The target is a bacterial acylphosphatase, a small enzyme that hydrolyses acyl phosphates. Its binding site for these designs spans two helical stretches and nearby loops, where nonpolar side chains lie among arginines and glutamates.

The target sequence is: MRTYQADVDGRVQGVCFRAWTREVARMLGVRGYVRNRADGRVRVVAQGDEQALERLARELRRGAPLARVSEVREEYIESEEVFKNFEVRY

The binder is a nanobody (VHH), which starts as: QVQLQESGGGLVQAGGSLRLSCAASGSISRFNVLGWYRQAPGKQRELVAVILYGGPYYADSVKGRFTISRDNAKNTVYLQMDSLRPEDTAVYYCNAQRDVLSDETYWGQGTQVTVSS

Computed backbone of the complex, before any changes:
């Protein structure tokens, strides 16, 4: 089980992007959270198997119907937190 | 294959209300993503409201004024539009998608909504 982190840049806040991301995560069986950053980016943190996380990364670049994703900066991180669900954080 | 047909558009004064309907030629219960979009002249199509697994979500410009709902028994999606403004003038499109990961998606042909000042 790995922890994935992405910062999604573009027109991604105020366009239901977080709700869309939660639904993608639900379908993939991925746990973690999504939140808006003060700098206008959206932070996604996700835990799941590698295939699910690779699919999540592709969906983030494709973006929600309202979003215009210009960049996804991503990495795998070490995390002591184990997520039980996928939630929208504020 | 599903066909979607919108109805209920028309001319309305600012502050008024309209209810749009989107009738499907088949069952909508298998669609996990149901939405209304709009396109004003010279602008890109934008999402107005969407029903996802976790409930309905709205564009910021329409929150508190518009309500999306579905009636699986009637195979119909609705958009209740209250407190209409001239900037809501657009062609409104219904969309159904099997789920957020699917390429299986269907669009209606649209219904014109015109809000006069």
């Amino acid at each position: 089980m790995r922890t994935y982190q992405a910062d999604v840049d573009g027109r991604v806040q105020g366009v239901c992007f977080r709700a869309w991301t939660r639904e993608v995560a639900r379908m993939l069986g991925v746990r973690g959270y999504v939140r808006n950053r003060a700098d206008g980016r959206v932070r996604v943190v996700a835990q799941g198997d590698e295939q699910a996380l690779e699919r999540l990364a592709r969906e983030l670049r494709r973006g929600a119907p309202l979003a215009r994703v210009s960049e996804v900066r991503e990495e795998y991180i070490e995390s002591e937190e184990v997520f039980k669900n996928f939630e929208v954080r504020y | 294959q599903v066909q979607l047909q919108e109805s209920g558009g028309g001319l309305v004064q600012a502050g008024g209300s309209l209810r749009l309907s989107c009738a499907a030629s088949g069952s909508i219960s298998r669609f996990n993503v149901l939405g209304w979009y709009r396109q004003a002249p010279g602008k890109q199509r934008e999402l107005v409201a969407v029903i996802l697994y976790g409930g309905p979500y709205y564009a910021d410009s329409v929150k508190g004024r518009f309500t999306i709902s579905r009636d699986n028994a009637k195979n119909t999606v609705y958009l209740q539009m209250d407190s209409l403004r001239p900037e809501d003038t657009a062609v409104y499109y219904c969309n159904a998608q099997r789920d957020v990961l699917s390429d299986e998606t269907y669009w209606g042909q649209g219904t014109q909504v015109t809000v006069s000042s």

Residues are numbered sequentially along each chain, not by an antibody scheme. Initially, the binder's third complementarity-determining region (CDR3) meets target Trp20, Glu23, Val24, Met27, Leu28, Arg55 and Glu59. CDR2 lies against target Cys16, Ala19 and Arg26, and the framework reaches target Leu66 and Arg68. Each trial mutates the current lead, the best design so far, and is compared with it. Every structure and binding outcome here is computed, with no measurement behind it.

Trial 1 changes binder Tyr57 to Met, replacing a CDR2 ring that rests on target Cys16 and Ala19. The predicted effect is strongly negative, and the model cannot place the binder with confidence. A flexible chain may cover this patch less well than a flat ring.

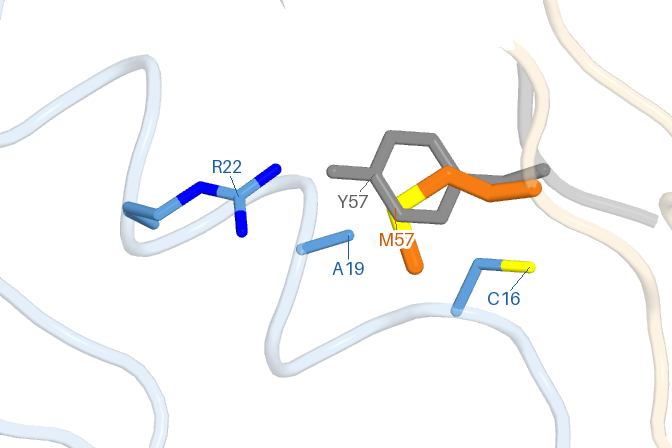
Binder Tyr57 to Met is shown beside target Cys16, Ala19 and Arg22, with the old side chain gray, the new one orange and target residues blue. Throughout, dashed lines are the polar contacts of just the one model drawn; the text goes by what most predictions agree on, which may be fewer bonds.

Trial 2 combines Leu52 to Ser with Tyr57 to Ile in CDR2. Both original residues touch target Ala19, and the tyrosine also meets Cys16. The variant is a much poorer predicted binder, with no reliable placement. Lost nonpolar coverage around Ala19 is a plausible cause, though the two mutations cannot be separated.

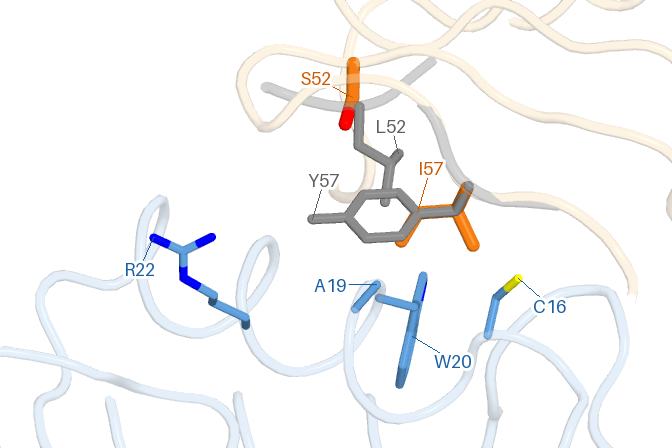
Binder Leu52 to Ser and Tyr57 to Ile are overlaid on the earlier pose, near target Cys16, Ala19, Trp20 and Arg22.

Trial 3 changes Tyr53 to Gly, removing a CDR2 side chain that leans on target Arg26. The predicted effect is positive, and this design becomes the current lead. Gly53 only grazes target Glu23, but neighbouring binder Leu52 gains contact with that residue. Removing the ring may let the loop settle closer to the helix.

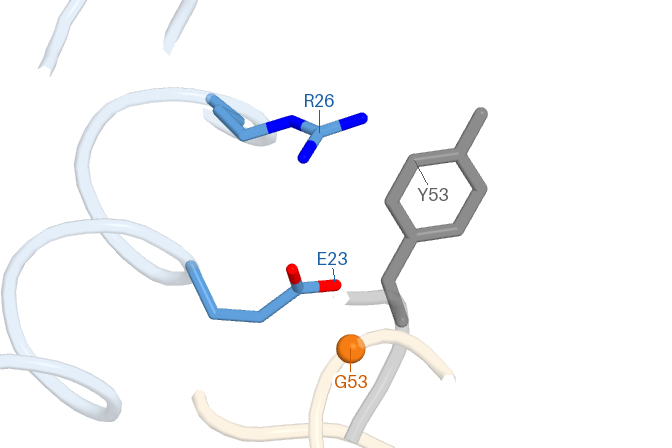
Binder Tyr53 to Gly is shown with target Glu23 and Arg26.

Trial 4 pairs Leu52 to Ser with Val100 to Ile. In the current lead, the CDR2 leucine touches target Ala19, Trp20 and Glu23, while the CDR3 valine touches Trp20, Glu23 and Val24. A large predicted loss follows, and the binding geometry becomes uncertain. Serine may give up useful nonpolar contact, isoleucine may crowd the helix, or both.

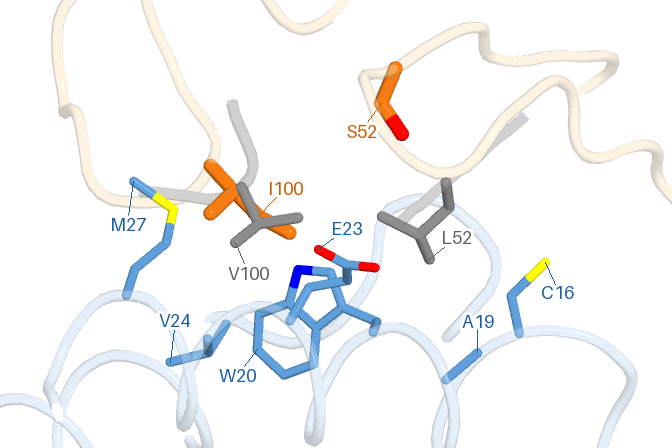
Binder Leu52 to Ser and Val100 to Ile appear near target Ala19, Trp20, Glu23 and Val24.

Trial 5 changes Leu101 to Pro. This CDR3 leucine lies against target Val24, Met27, Leu28, Arg55 and Glu59, and its backbone forms a hydrogen bond with Arg55. By the model, the variant is far less likely to bind. No dependable complex emerges, but proline probably reaches less of the patch and may distort the hydrogen-bonding backbone.

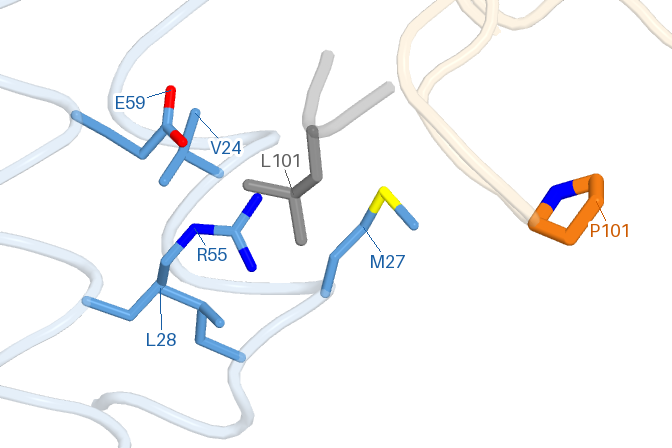
Binder Leu101 to Pro is overlaid on the earlier pose, among target Val24, Met27, Leu28, Arg55 and Glu59.

Trial 6 makes two CDR3 mutations, Val100 to Met and Asp103 to Gln. The valine contacts target Trp20, Glu23 and Val24, and the aspartate forms a salt bridge with target Arg62. The predicted loss is large. Met100 keeps the valine's partners and adds target Met27, whereas neutral Gln103 merely brushes Arg62. The broken charge pair or the added bulk could be responsible, and touching more residues evidently guarantees no gain.

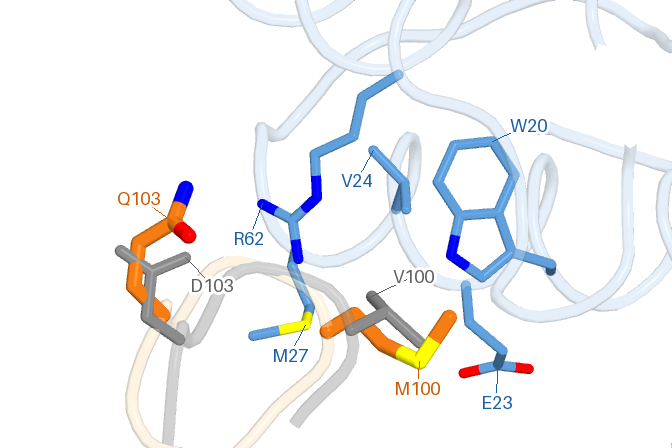
Binder Val100 to Met and Asp103 to Gln are drawn with target Trp20, Glu23, Val24, Met27 and Arg62.

Trial 7 combines binder Tyr57 to His with Leu101 to Lys. The tyrosine now touches target Val15 and Ala19 and hydrogen-bonds to Arg22, while the leucine covers the patch around target Met27 and Leu28. The predicted effect is strongly negative, leaving the binder's position unresolved. Burying a charge on that patch may be costly, although the histidine's share is unknown.

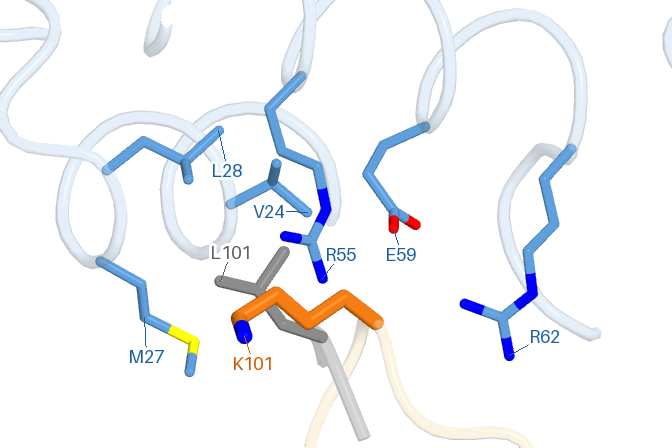
Binder Leu101 to Lys is shown among target Val24, Met27, Leu28, Arg55 and Glu59.

Trial 8 changes Leu52 to Asp and Gly53 to Met in CDR2. The leucine meets target Ala19, Trp20 and Glu23, and the glycine scarcely reaches Glu23. This is a much poorer predicted binder. Asp52 retains only Glu23, bringing like charges together, while Met53 skims Glu23 and Arg26. Repulsion and lost nonpolar contact probably outweigh a new contact between binder Tyr57 and target Arg22.

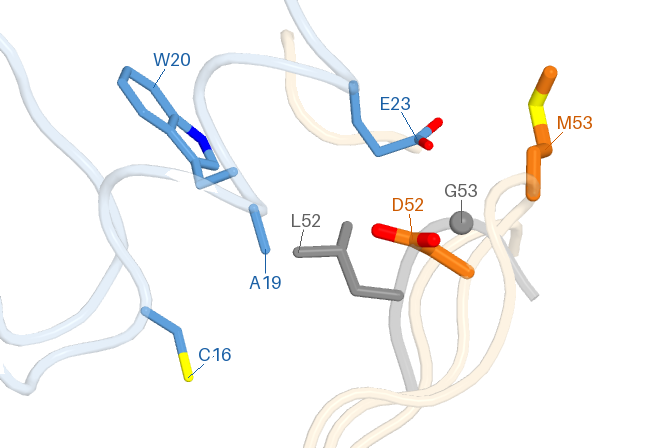
Binder Leu52 to Asp and Gly53 to Met appear beside target Cys16, Ala19, Trp20 and Glu23.

Trial 9 pairs Tyr57 to Val in CDR2 with Ser102 to Tyr in CDR3. The original tyrosine engages target Val15, Ala19 and Arg22, and the serine lightly touches Arg62. The result is a large predicted loss. Val57 meets target Cys16 and Ala19, but Tyr102 finds no consistent partner. Binder Leu52 also loses target Trp20, and binder Leu101 loses both its contact and its hydrogen bond with Arg55, suggesting a shift across the interface.

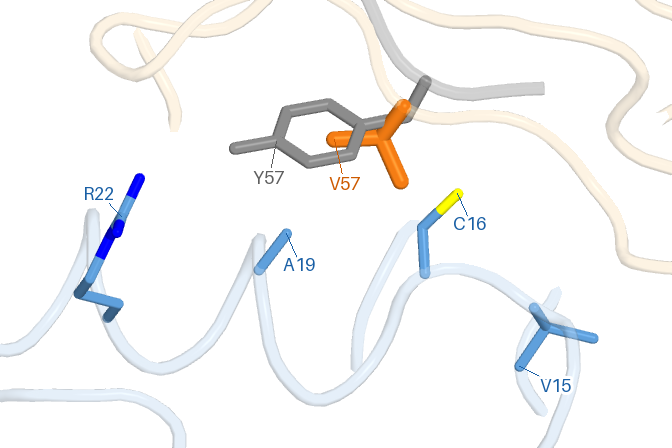
Binder Tyr57 to Val is shown with target Val15, Cys16, Ala19 and Arg22.

Trial 10 changes binder Leu52 to Phe and Tyr57 to Leu, at positions that together touch target Val15, Ala19, Trp20, Arg22 and Glu23. The predicted effect is negative. Phe52 keeps the same partners as before, while Leu57 rests on Cys16 and Ala19 without the hydrogen bond to Arg22. Either extra bulk at position 52 or loss of the tyrosine could account for the decline.

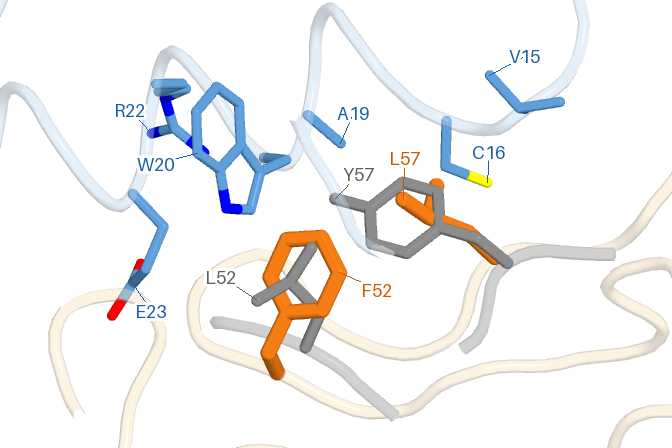
Binder Leu52 to Phe and Tyr57 to Leu are drawn near target Cys16, Ala19, Trp20, Arg22 and Glu23.

Trial 11 combines Leu52 to Phe with Tyr57 to Lys, replacing the same two binder residues around target Ala19. The variant is less likely to bind, by the model. Phe52 again preserves its position's contacts and Lys57 lies against target Cys16 and Ala19, but binder Asp103 loses its salt bridge to Arg62. A changed fit in CDR2 may thus disturb CDR3.

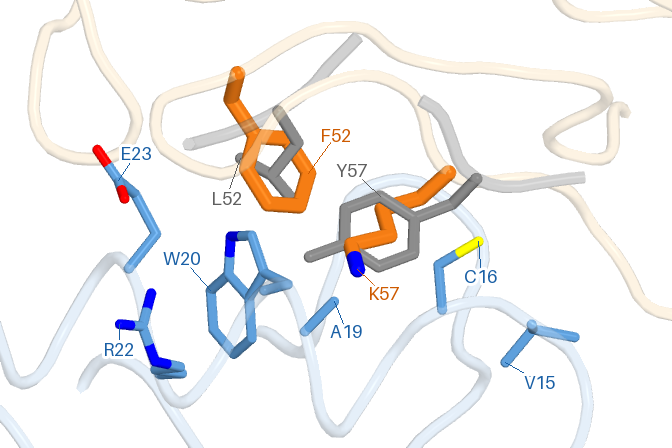
Binder Leu52 to Phe and Tyr57 to Lys are drawn near target Cys16, Ala19, Trp20, Arg22 and Glu23.

Trial 12 changes only binder Leu101 to Arg, where the leucine spans target Val24, Met27, Leu28, Arg55 and Glu59. The predicted loss is large, and no trustworthy arrangement is found. Although Glu59 offers an opposite charge, a long cationic side chain probably suits neither the nonpolar patch nor the nearby Arg55.

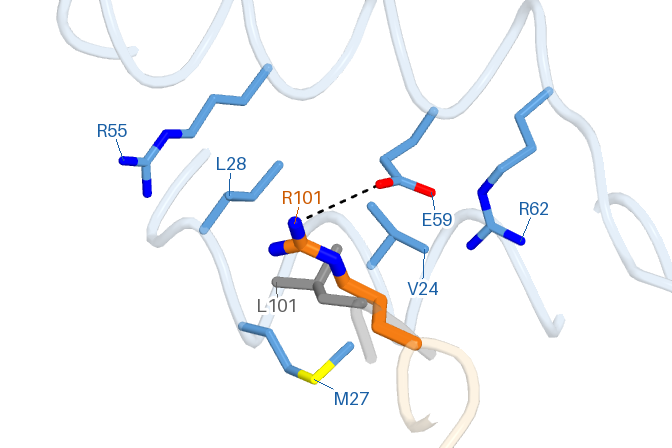
Binder Leu101 to Arg appears among target Val24, Met27, Leu28, Arg55 and Glu59.

Trial 13 joins Val100 to Pro with Leu101 to Arg. These adjacent CDR3 residues cover the target helix face from Trp20 to Leu28. The variant is a far poorer predicted binder and cannot be positioned reliably. Since the arginine alone gives a similar outcome, little can be inferred about the proline.

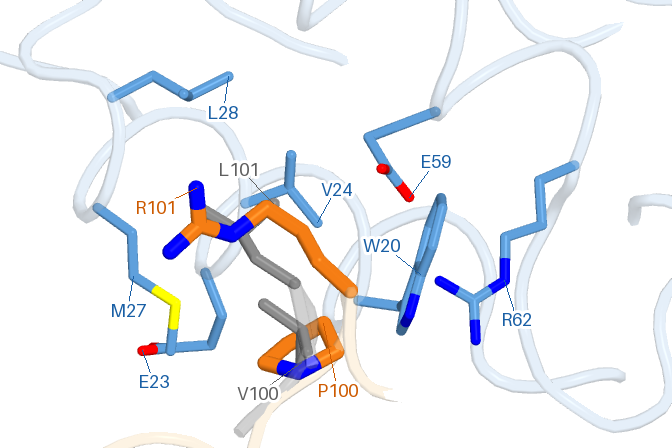
Binder Val100 to Pro and Leu101 to Arg are shown with target Trp20, Glu23, Val24, Met27 and Leu28.

Trial 14 changes Gln97 to Glu, at a CDR3 position in marginal contact with target Pro65. The predicted effect is negative. Glu97 remains just as peripheral, yet binder Leu101 no longer rests against target Arg55, and the salt bridge from binder Asp103 to Arg62 disappears. The added negative charge may alter how the loop sits.

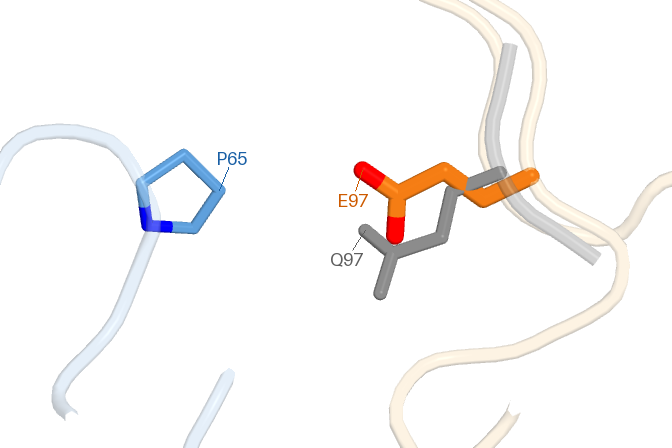
Binder Gln97 to Glu is shown beside target Pro65.

Trial 15 combines Val50 to Ile with Tyr57 to His in CDR2. The valine just reaches target Cys16, while the tyrosine touches Val15 and Ala19 and hydrogen-bonds to Arg22. The pair brings a predicted gain and joins Gly53 in the current lead. Ile50 now sits against Cys16, His57 covers Cys16 and Ala19, and framework Asp60 meets target Gly14, forming a hydrogen bond between their backbones. A closer fit to this target loop may offset the lost bond to Arg22, though neither mutation can be credited alone.

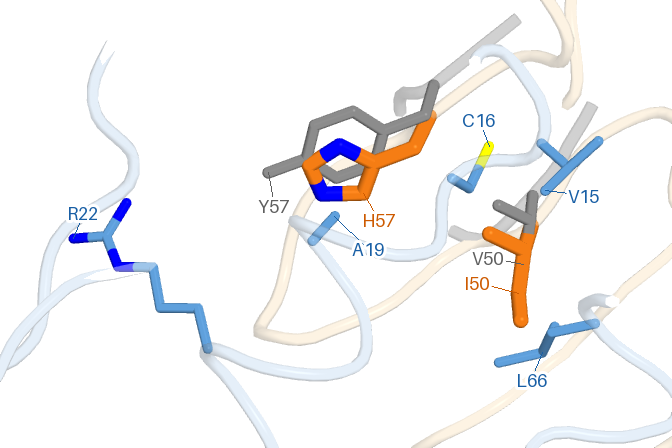
Binder Val50 to Ile and Tyr57 to His appear with target Val15, Cys16, Ala19, Arg22 and Leu66.

Trial 16 changes binder Leu101 to Tyr, where the leucine still touches target Val24, Met27, Leu28, Arg55 and Glu59. By the model, binding becomes much less likely. Tyr101 keeps most of these neighbours but loses Val24 and the backbone hydrogen bond to Arg55. The ring may be too large to sit as leucine does without displacing the backbone.

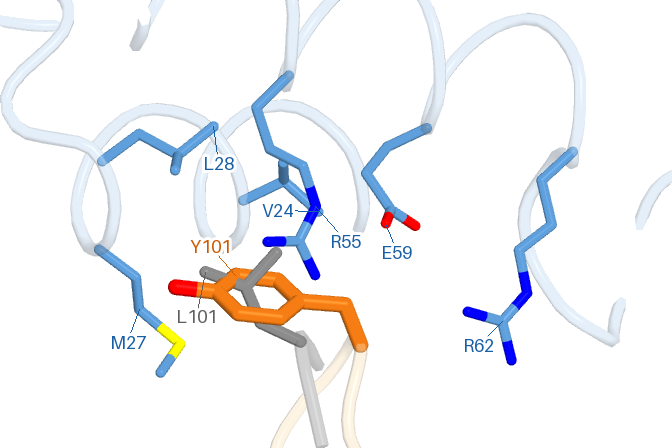
Binder Leu101 to Tyr is drawn among target Val24, Met27, Leu28, Arg55 and Glu59.

Trial 17 changes binder Leu52 to Glu and Leu101 to Arg. The first leucine lies by target Ala19, and the second by Met27 and Leu28. The predicted effect is strongly negative, with no convincing complex. Both mutations put charge against largely nonpolar surface, though the arginine could explain the loss by itself.

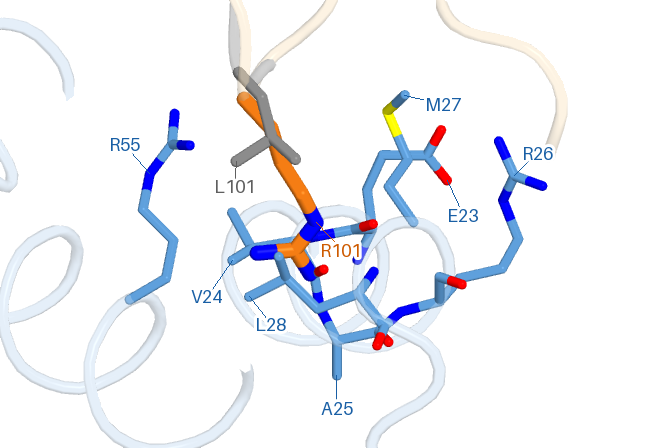
Binder Leu101 to Arg is overlaid on the earlier pose, near target Val24, Met27, Leu28 and Arg55.

Trial 18 pairs Ala59 to Gly in CDR2 with Val100 to Trp in CDR3. The alanine grazes target Gly14 and Cys16, and the valine now contacts Trp20, Glu23, Val24 and Met27. A large predicted loss results, and the binder's placement is uncertain. Tryptophan may overfill the valine's space, while glycine may loosen the backbone near the target loop.

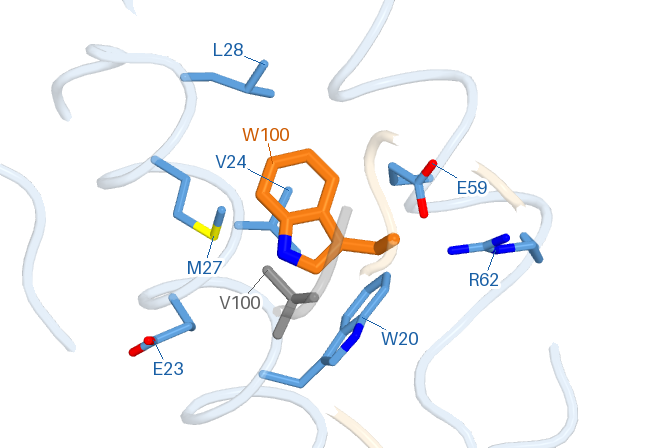
Binder Val100 to Trp is shown with target Trp20, Glu23, Val24 and Met27.

Trial 19 combines Tyr58 to His in CDR2 with Asp99 to Asn in CDR3. The tyrosine makes faint contact with target Cys16, and the aspartate rests on Met27. The variant is a better predicted binder and becomes the current lead. His58 and Asn99 touch the target just as their predecessors do, so the contacts do not explain the gain.

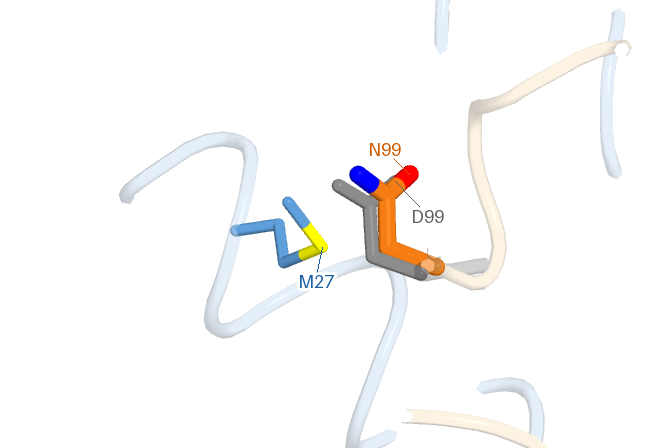
Binder Asp99 to Asn is shown beside target Met27.

The design from trial 19 is the best overall and a far better predicted binder than the start, with a confidently modelled interface. It carries Val50 to Ile, Tyr53 to Gly, Tyr57 to His, Tyr58 to His and Asp99 to Asn.

Its sequence is: QVQLQESGGGLVQAGGSLRLSCAASGSISRFNVLGWYRQAPGKQRELVAIILGGGPHHADSVKGRFTISRDNAKNTVYLQMDSLRPEDTAVYYCNAQRNVLSDETYWGQGTQVTVSS

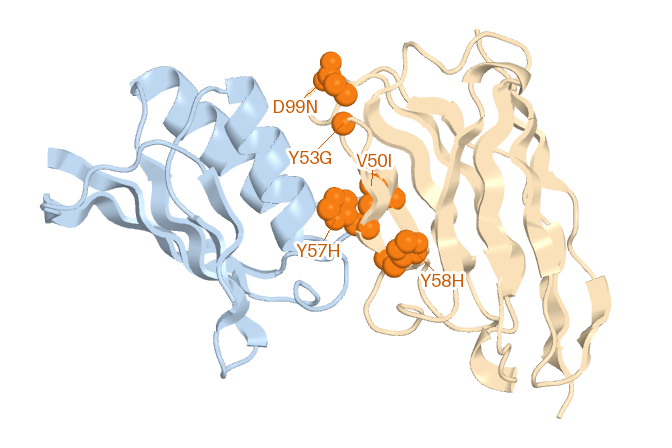
The whole final complex is shown with the target pale blue, the binder pale orange and side chains that differ from the start as orange spheres.

Against this target, the predictions favor modestly sized nonpolar side chains along the helices. Binder Leu101 covers target Met27 and Leu28 while its backbone bonds to Arg55, and proline, arginine and tyrosine each cause a large predicted loss there. Binder Val100, against target Trp20 and Val24, and Leu52, against Ala19 and Trp20, also appear best retained, although they are only ever replaced alongside another mutation. An acidic residue at binder position 103 supplies the salt bridge to target Arg62.

In CDR2, the predictions favor glycine over tyrosine at position 53, and Ile50 together with His57 over target Cys16. Binder His58 and Asn99 are likewise supported only as a pair. The framework completes the modelled interface, with Tyr37, Leu47 and Trp107 around target Pro65 and Leu66, Gln44 bonded to target Arg68, and Asp60 to the backbone of target Gly14. The changes to avoid, by the model, are charge at binder position 101 and probably 52, an acid at 97, proline or a bulky ring at 101, and possibly added bulk at 100.